Student: I'd like to understand what makes an antibody Fv better against this target, an (S)-ureidoglycine aminohydrolase cupin domain-containing protein from Aureimonas. What chemical problem does the site pose?

Tutor: It is a mixed surface. Strands and loops present arginines and glutamates close to small polar residues, glycines, prolines and a few greasy side chains. A binder has to answer charges of both signs and still cover the nonpolar patches. Keep in mind that every structure here is a model, and every verdict on binding is calculated from one, not measured at the bench.

Student: Here are the sequences, with each antibody chain numbered straight through from its first residue.
Target: MTMPIFNISDDIDLTPAMPAQGREGGSYRRQIWQDSTENGTIIAVWKAESGIYNYPGRDLEETFVVVEGEAIYSQADETPVTIGPGTIVSIAKGVPSRLEILSPFRKLATVIPKP
Starting Fv, heavy chain (HC) and light chain (LC): VH: EVQLQESGPSLVKPSQTLSLTCSVTGDSITSDFWSWIRKFPGNKLEYMGYITRKGSTYYHPSLKSRISITRDTSKNQHYLQLSSVTTEDTATYYCANKHLQYWGEGTLVTVSA VL: DIVLTQSPATLSVTPGDSVSLSCRASQSVYRYLHWYQQKSHESPRLLIKYADQLVSGIPSRFSGSGSGTDFTLSINSVETEDFGMYFCQQDWDLPSTFGGGTKLEIK

A model of the two together, with the target as the first chain:
Amino acid sequence: MTMPIFNISDDIDLTPAMPAQGREGGSYRRQIWQDSTENGTIIAVWKAESGIYNYPGRDLEETFVVVEGEAIYSQADETPVTIGPGTIVSIAKGVPSRLEILSPFRKLATVIPKP
Amino acid sequence: EVQLQESGPSLVKPSQTLSLTCSVTGDSITSDFWSWIRKFPGNKLEYMGYITRKGSTYYHPSLKSRISITRDTSKNQHYLQLSSVTTEDTATYYCANKHLQYWGEGTLVTVSA
Amino acid sequence: DIVLTQSPATLSVTPGDSVSLSCRASQSVYRYLHWYQQKSHESPRLLIKYADQLVSGIPSRFSGSGSGTDFTLSINSVETEDFGMYFCQQDWDLPSTFGGGTKLEIK
């Protein structure tokens, strides 16, 4: 079994760009590795420009750590908090979330699609 | 601490461009997003738009064809330009940060022939 | 655009009274609802952020509650310096919008 080795600081191409709400620019998610077993665990890096990124409840679980940048973050109807480098977030299946990205932002995510 | 001060003409003629300056002290304008808000007669507030830390902009859709928000990081100032004004643009104009924690004093701009 | 409807338009009270001001959103803004005070000849002042978080330096007689579409600003024992306009604002979705305001006046 071989897992690609990536540096979190590697440049990530945002092609195609996904615009932030109300402006140009966007985000990119680069899948680093996916387990071929039934769970299909994904390791990915997400990079984003400033903007608002709203996510509905998804049929997946995600844990991420912020490695660069700041954001205002909330899940469902929880009180928003500011997150930054070193913050670890766990998102349960079906839970909507919102990221308001305040500066150039990167997170490392572990995603379990289809629990 | 962080202070904002609007400046510019208080009277503008219809069809001209309204130009305002916001001077920021106590923080660098590259450390936050900066916005313009206006308050019409009758206490109606409108969030006009903002400029991000990297200089990208967001504009209220109804203003998108007439508005420009810019900045000069060396002067620690950001600017509002609103073209083709009418009497309906008469309002008190405020500069603020994006999340409206810091507000300027506001400046009344009257559009009149 | 998300429309915020504030009620009442005017609220006349005697200092010492406790009051509640209402803000209703045309669709859910979750907790992204903020309250401002604006006194005559002054700039707006942020009182409450994210529905119920009291801003540092704001007197504890102010409080906020609600989420989703229905929000309330409460003032326990109104003081003379509290008279003025109160606005709610949502920044859940763009464009950010304000309510029409509630005037809190003496009497």
């Amino acid at each position: 079994m071989t897992m690609p080795i990536f540096n979190i600081s590697d440049d990530i191409d945002l092609t195609p760009a996904m615009p932030a709400q109300g402006r140009e620019g966007g985000s990119y998610r680069r899948q680093i590795w996916q387990d071929s077993t039934e769970n299909g665990t994904i390791i990915a890096v997400w990079k984003a420009e400033s903007g608002i990124y709203n996510y509905p409840g998804r049929d997946l679980e995600e844990t991420f750590v912020v490695v660069e940048g700041e954001a205002i973050y909330s899940q469902a109807d929880e009180t928003p908090v500011t997150i930054g480098p070193g913050t670890i977030v766990s998102i349960a299946k079906g839970v909507p979330s919102r990221l308001e990205i305040l500066s150039p932002f990167r997170k490392l995510a572990t995603v379990i699609p289809k629990p | 601490e962080v202070q904002l001060q609007e400046s510019g003409p208080s009277l503008v003629k219809p069809s001209q461009t309204l130009s305002l300056t916001c001077s920021v002290t106590g923080d660098s304008i590259t450390s936050d997003f900066w916005s313009w808000i206006r308050k019409f007669p009758g206490n109606k507030l409108e969030y006009m738009g903002y400029i991000t830390r990297k200089g990208s902009t967001y504009y209220h859709p109804s203003l998108k064809s007439r508005i420009s928000i810019t900045r000069d990081t060396s002067k620690n100032q950001h600017y509002l330009q609103l073209s083709s004004v009418t009497t309906e643009d008469t309002a008190t104009y405020y500069c603020a940060n994006k999340h409206l924690q810091y507000w300027g004093e506001g400046t009344l701009v009257t559009v009149s022939a | 655009d998300i429309v915020l409807t504030q009620s009442p338009a005017t609220l006349s009270v005697t200092p010492g009274d406790s009051v509640s001001l209402s803000c209703r959103a045309s669709q859910s803004v979750y907790r992204y609802l903020h309250w401002y005070q604006q006194k005559s000849h002054e700039s707006p002042r942020l009182l409450i952020k994210y529905a119920d978080q009291l801003v540092s330096g704001i007197p504890s007689r102010f409080s906020g509650s609600g989420s989703g579409t229905d929000f309330t600003l409460s003032i326990n024992s109104v003081e003379t310096e509290d008279f003025g306009m109160y606005f709610c604002q949502q920044d859940w979705d763009l464009p950010s919008t304000f309510g029409g305001g509630t005037k809190l006046e003496i009497k």
That start is our first reference. What does HC T52D do, in CDR-H2?

Tutor: It is predicted to be beneficial, so it becomes the reference. T52 makes only slight contact with target R23. D52 forms a salt bridge with R23 and a hydrogen bond to target S50. The likely reason is charge: an acid suits a neighboring arginine better than a neutral threonine does.

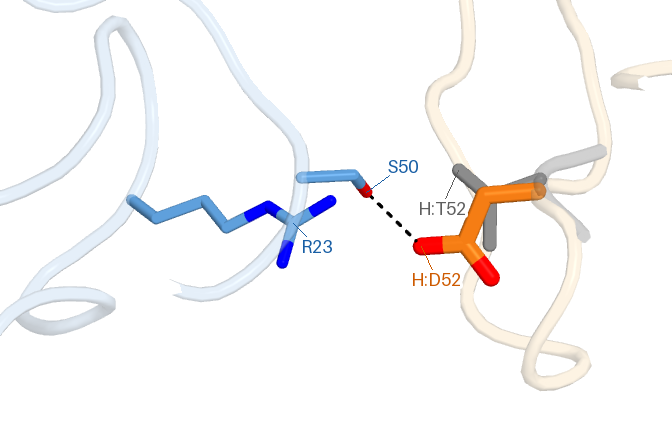
Close-up of HC T52D with target residues R23 and S50; the old side chain is gray, the new one orange and the target blue. These views use one predicted model apiece and draw its polar contacts as dashes; the text goes by what most predictions agree on, which may be fewer bonds.

Student: Now the light chain: D91T, in CDR-L3.

Tutor: This substitution is predicted to be neutral, and the reference stays. At 91 the contact is a hydrogen bond from the binder's own backbone to target R98, and T91 keeps it. That probably explains the tolerance, although the model also loses a hydrogen bond between HC H99 and target E100.

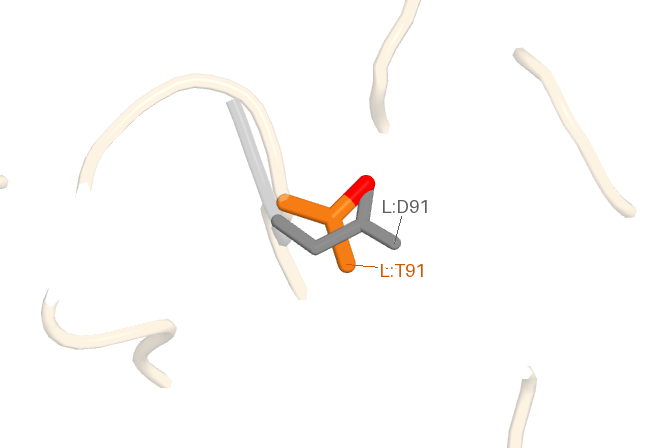
Close-up of LC D91T, with no target residue near enough to be drawn.

Student: HC F33Y adds a hydroxyl to a CDR-H1 ring. How does that variant fare?

Tutor: It is predicted to be deleterious, so F33 is kept. F33 packs against target S50 and L102. Y33 still touches L102 and gains a hydrogen bond to the backbone of I101, but loses the S50 contact. Perhaps the added polarity suits this spot less well than a plain ring, and the new bond doesn't make up for it.

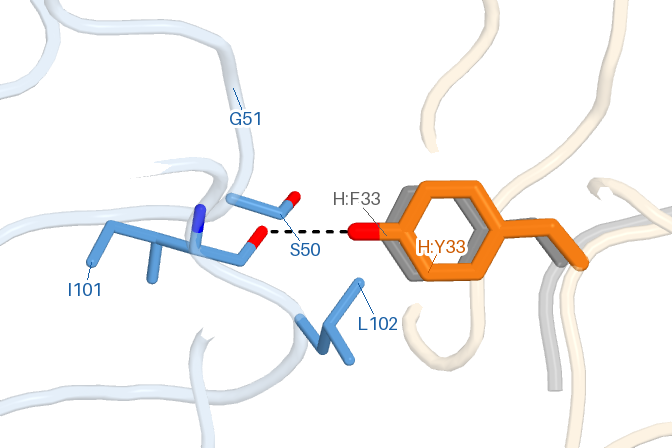
Close-up of HC F33Y with target residues S50, G51, I101 and L102.

Student: Next, two substitutions together: HC F33G and LC L94I, the second in CDR-L3.

Tutor: The pair is predicted to be strongly deleterious, and the reference is unchanged. G33 has no lasting contact with the target. L94 packs on target Q21 and I52 and hydrogen-bonds to Q21 through its backbone; I94 retains only the packing on Q21. The salt bridge from HC D52 to R23 goes too. Losing the aromatic ring at 33 plausibly hurts, but the two changes can't be separated here.

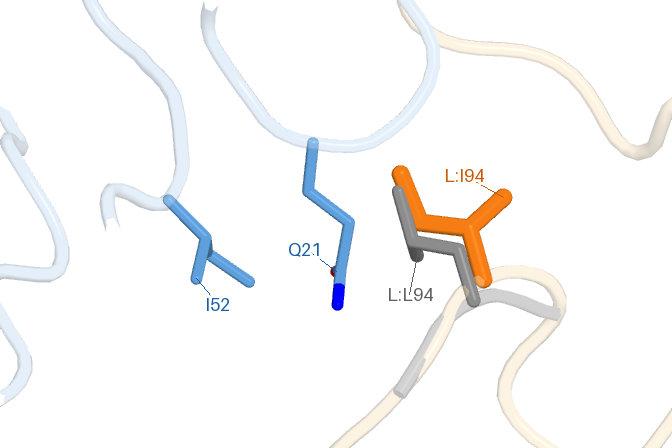
Close-up of LC L94I with target residues Q21 and I52.

Student: Back to HC 52, with D52S. Serine is small and polar.

Tutor: It is predicted to be strongly deleterious, and D52 stays. S52 makes no stable contact, so the salt bridge to R23 and the hydrogen bond to S50 both vanish. Two light-chain hydrogen bonds to Q21, from D93 and from the backbone of L94, disappear as well. Serine's lack of charge is the likeliest problem.

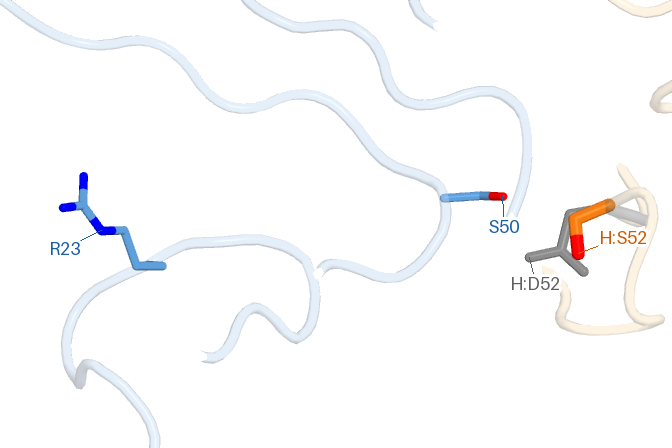
Close-up of HC D52S with target residues R23 and S50.

Student: And HC Q101K, in CDR-H3?

Tutor: Predicted to be neutral; Q101 remains in the reference. Neither side chain has a steady contact with the target, which probably explains why the added charge matters so little. Elsewhere, LC R31 stops packing on target T79.

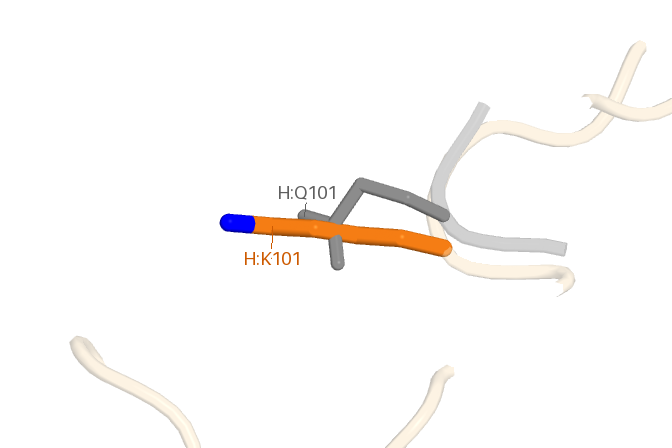
Close-up of HC Q101K, with no target residue near enough to be drawn.

Student: What about a ring at HC 52, D52H?

Tutor: That variant is predicted to be strongly deleterious, so the reference holds. The model doesn't settle on a reliable placement, so no contacts can be read for H52. What can be said is that histidine lacks aspartate's negative charge, which may be part of the trouble beside R23.

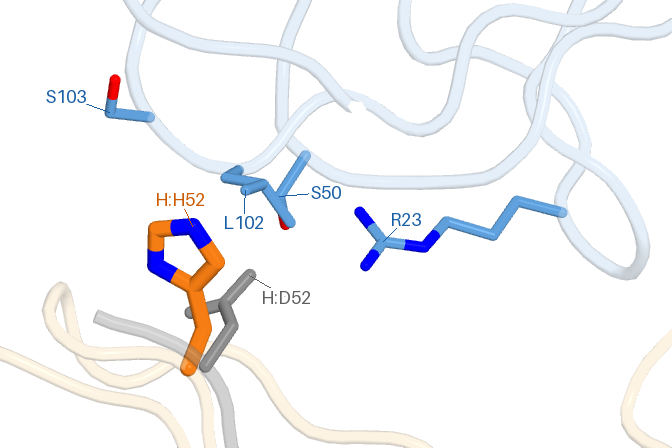
Close-up of HC D52H, laid onto the earlier design's pose, with target residues R23, S50, L102 and S103.

Student: Then HC D52N, which nearly keeps the shape and drops the charge.

Tutor: It is predicted to be deleterious, though less severely than D52S or D52H. The reference stays. N52 gives up its contacts with R23 and S50 and hydrogen-bonds to target E24 instead. Since the two side chains are so close in size, the missing charge is the natural suspect.

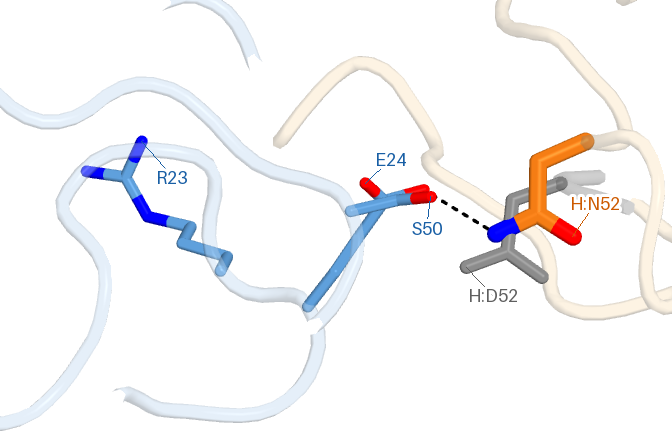
Close-up of HC D52N with target residues R23, E24 and S50.

Student: One position along, HC R53K, still in CDR-H2.

Tutor: Predicted to be neutral, with R53 retained in the reference. R53 has a salt bridge to target E70 and packs on L102; K53 keeps only the packing. Both side chains are long and positively charged, which may be why the exchange costs so little.

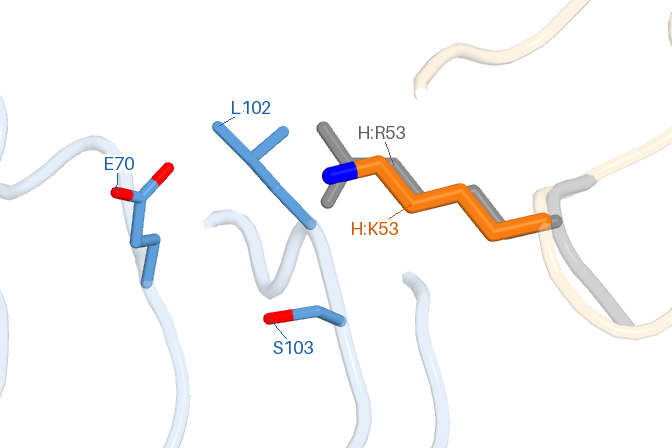
Close-up of HC R53K with target residues E70, L102 and S103.

Student: LC L94F puts an aromatic ring in CDR-L3. What happens?

Tutor: By itself, against this reference, it is predicted to be deleterious, so L94 stays. F94 shows no lasting contact, losing both the packing on Q21 and I52 and the backbone hydrogen bond to Q21. On the heavy chain, the salt bridges from D52 to R23 and from R53 to E70 are lost, as is K54's packing on P104. The bulkier ring may simply not be accommodated in this setting.

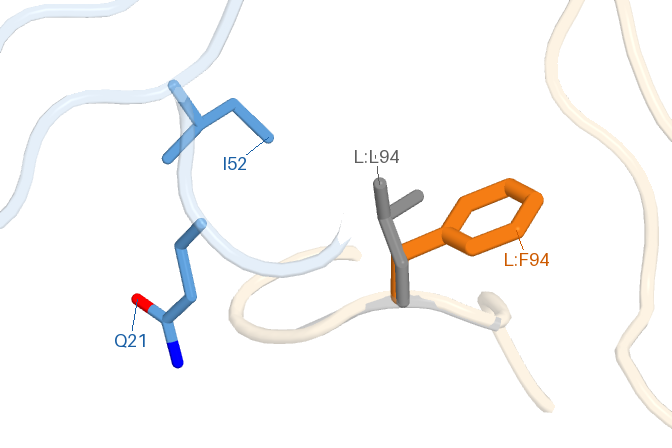
Close-up of LC L94F with target residues Q21 and I52.

Student: HC K54F also brings in a ring, this time in CDR-H2.

Tutor: This substitution is predicted to be deleterious, and K54 is kept. F54 actually touches more, packing on target S103 as well as P104, and HC Y50 gains a hydrogen bond to R23. Against that, HC F33 loses S50, HC H99 loses its hydrogen bond to E100, and LC L94 loses its backbone bond to Q21. Local packing seems not to repay those losses.

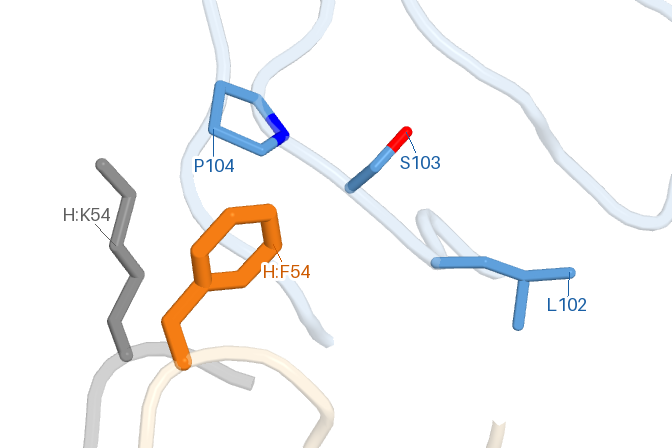
Close-up of HC K54F with target residues L102, S103 and P104.

Student: HC K98R, in CDR-H3, swaps one positive charge for another.

Tutor: It is predicted to be beneficial, and this variant is the new reference. K98 and R98 both form a salt bridge with target E100, and HC R98 also lies near the target's own R98, a like charge. The listed contacts don't explain the gain; arginine's greater capacity for hydrogen bonding is one possibility.

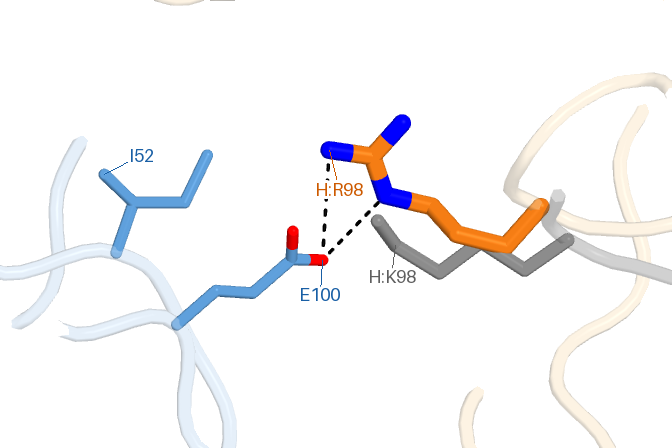
Close-up of HC K98R with target residues I52 and E100.

Student: In LC CDR-L3, how does W92Y compare?

Tutor: It is predicted to be neutral, so W92 stays in the reference. Both residues pack on target N54 and R98, and both offer a backbone hydrogen bond to R98. An aromatic side chain, more than tryptophan specifically, seems to be enough.

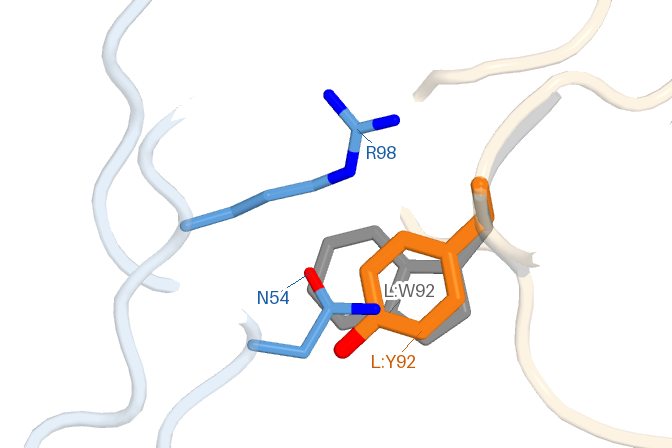
Close-up of LC W92Y with target residues N54 and R98.

Student: With the new reference in place, HC D52G removes the side chain at 52 altogether.

Tutor: That is predicted to be strongly deleterious, and D52 remains. G52 makes only a marginal contact with E24, in place of the salt bridge to R23 and the bonding and packing at S50. HC K54 loses P104, and LC D93 and the backbone of L94 lose their hydrogen bonds to Q21. Glycine has neither charge nor side chain to offer.

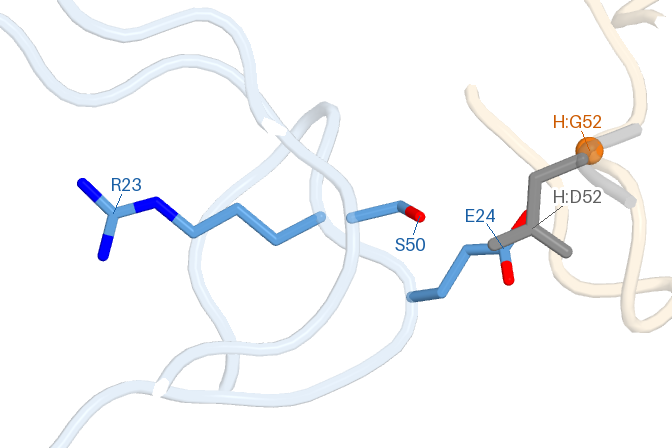
Close-up of HC D52G with target residues R23, E24 and S50.

Student: Another pair: HC Y58F, in CDR-H2, with LC L94F.

Tutor: Together they are predicted to be beneficial, and the pair is carried forward. Y58 packs on target G22 and R23; F58 packs on R23 and G51. F94 now keeps the backbone hydrogen bond to Q21 and packs on G22, while the backbone of LC W92 adds a bond to N54. L94F alone was deleterious on an earlier reference, before K98R. Y58F may help make room for it, but Y58F was never tested alone, so the credit stays shared.

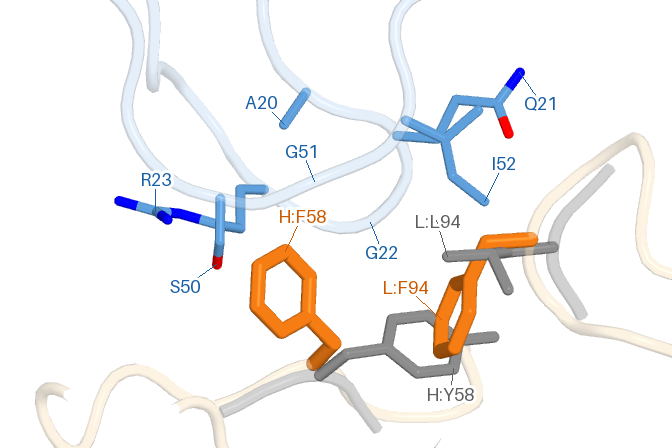
Close-up of HC Y58F and LC L94F with target residues A20, Q21, G22, R23, S50, G51 and I52.

Student: So which design comes out on top overall?

Tutor: The one carrying HC T52D, Y58F and K98R with LC L94F. It is predicted to be strongly beneficial relative to the start.
Final Fv: VH: EVQLQESGPSLVKPSQTLSLTCSVTGDSITSDFWSWIRKFPGNKLEYMGYIDRKGSTFYHPSLKSRISITRDTSKNQHYLQLSSVTTEDTATYYCANRHLQYWGEGTLVTVSA VL: DIVLTQSPATLSVTPGDSVSLSCRASQSVYRYLHWYQQKSHESPRLLIKYADQLVSGIPSRFSGSGSGTDFTLSINSVETEDFGMYFCQQDWDFPSTFGGGTKLEIK

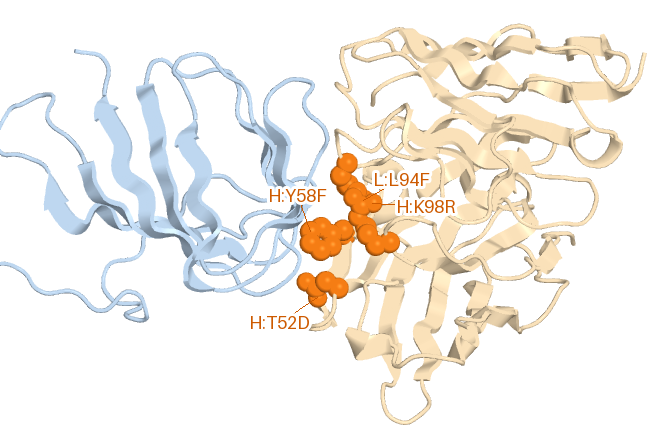
The whole final complex, with the target pale blue, the binder pale orange and the side chains that differ from the start as orange spheres.

Student: What, then, does this target want from a binder?

Tutor: The predictions favor an acid at HC 52, facing R23 and S50: threonine, serine, histidine, asparagine and glycine all fare worse. One caution is that the final model keeps D52's contact with S50 but no longer shows the R23 salt bridge, so charge pairing may not be the whole story.

At HC 98 they favor a positive charge opposite E100, with arginine ahead of lysine. At HC 33 they favor phenylalanine over tyrosine; glycine did badly, but only alongside another change. HC 54 does better as lysine than as phenylalanine, even though the ring packs on more of the target.

On the light chain, position 92 wants an aromatic, tryptophan or tyrosine, against N54 and R98. Position 94 depends on its surroundings: phenylalanine is favored only in the pair with HC F58.

Student: And where is there freedom?

Tutor: LC 91 accepts threonine, HC 101 accepts lysine, and HC 53 accepts either arginine or lysine. What the predictions advise against is neutralizing HC 52, or judging a substitution by its local contacts alone. Whether any of these designs truly binds remains unknown.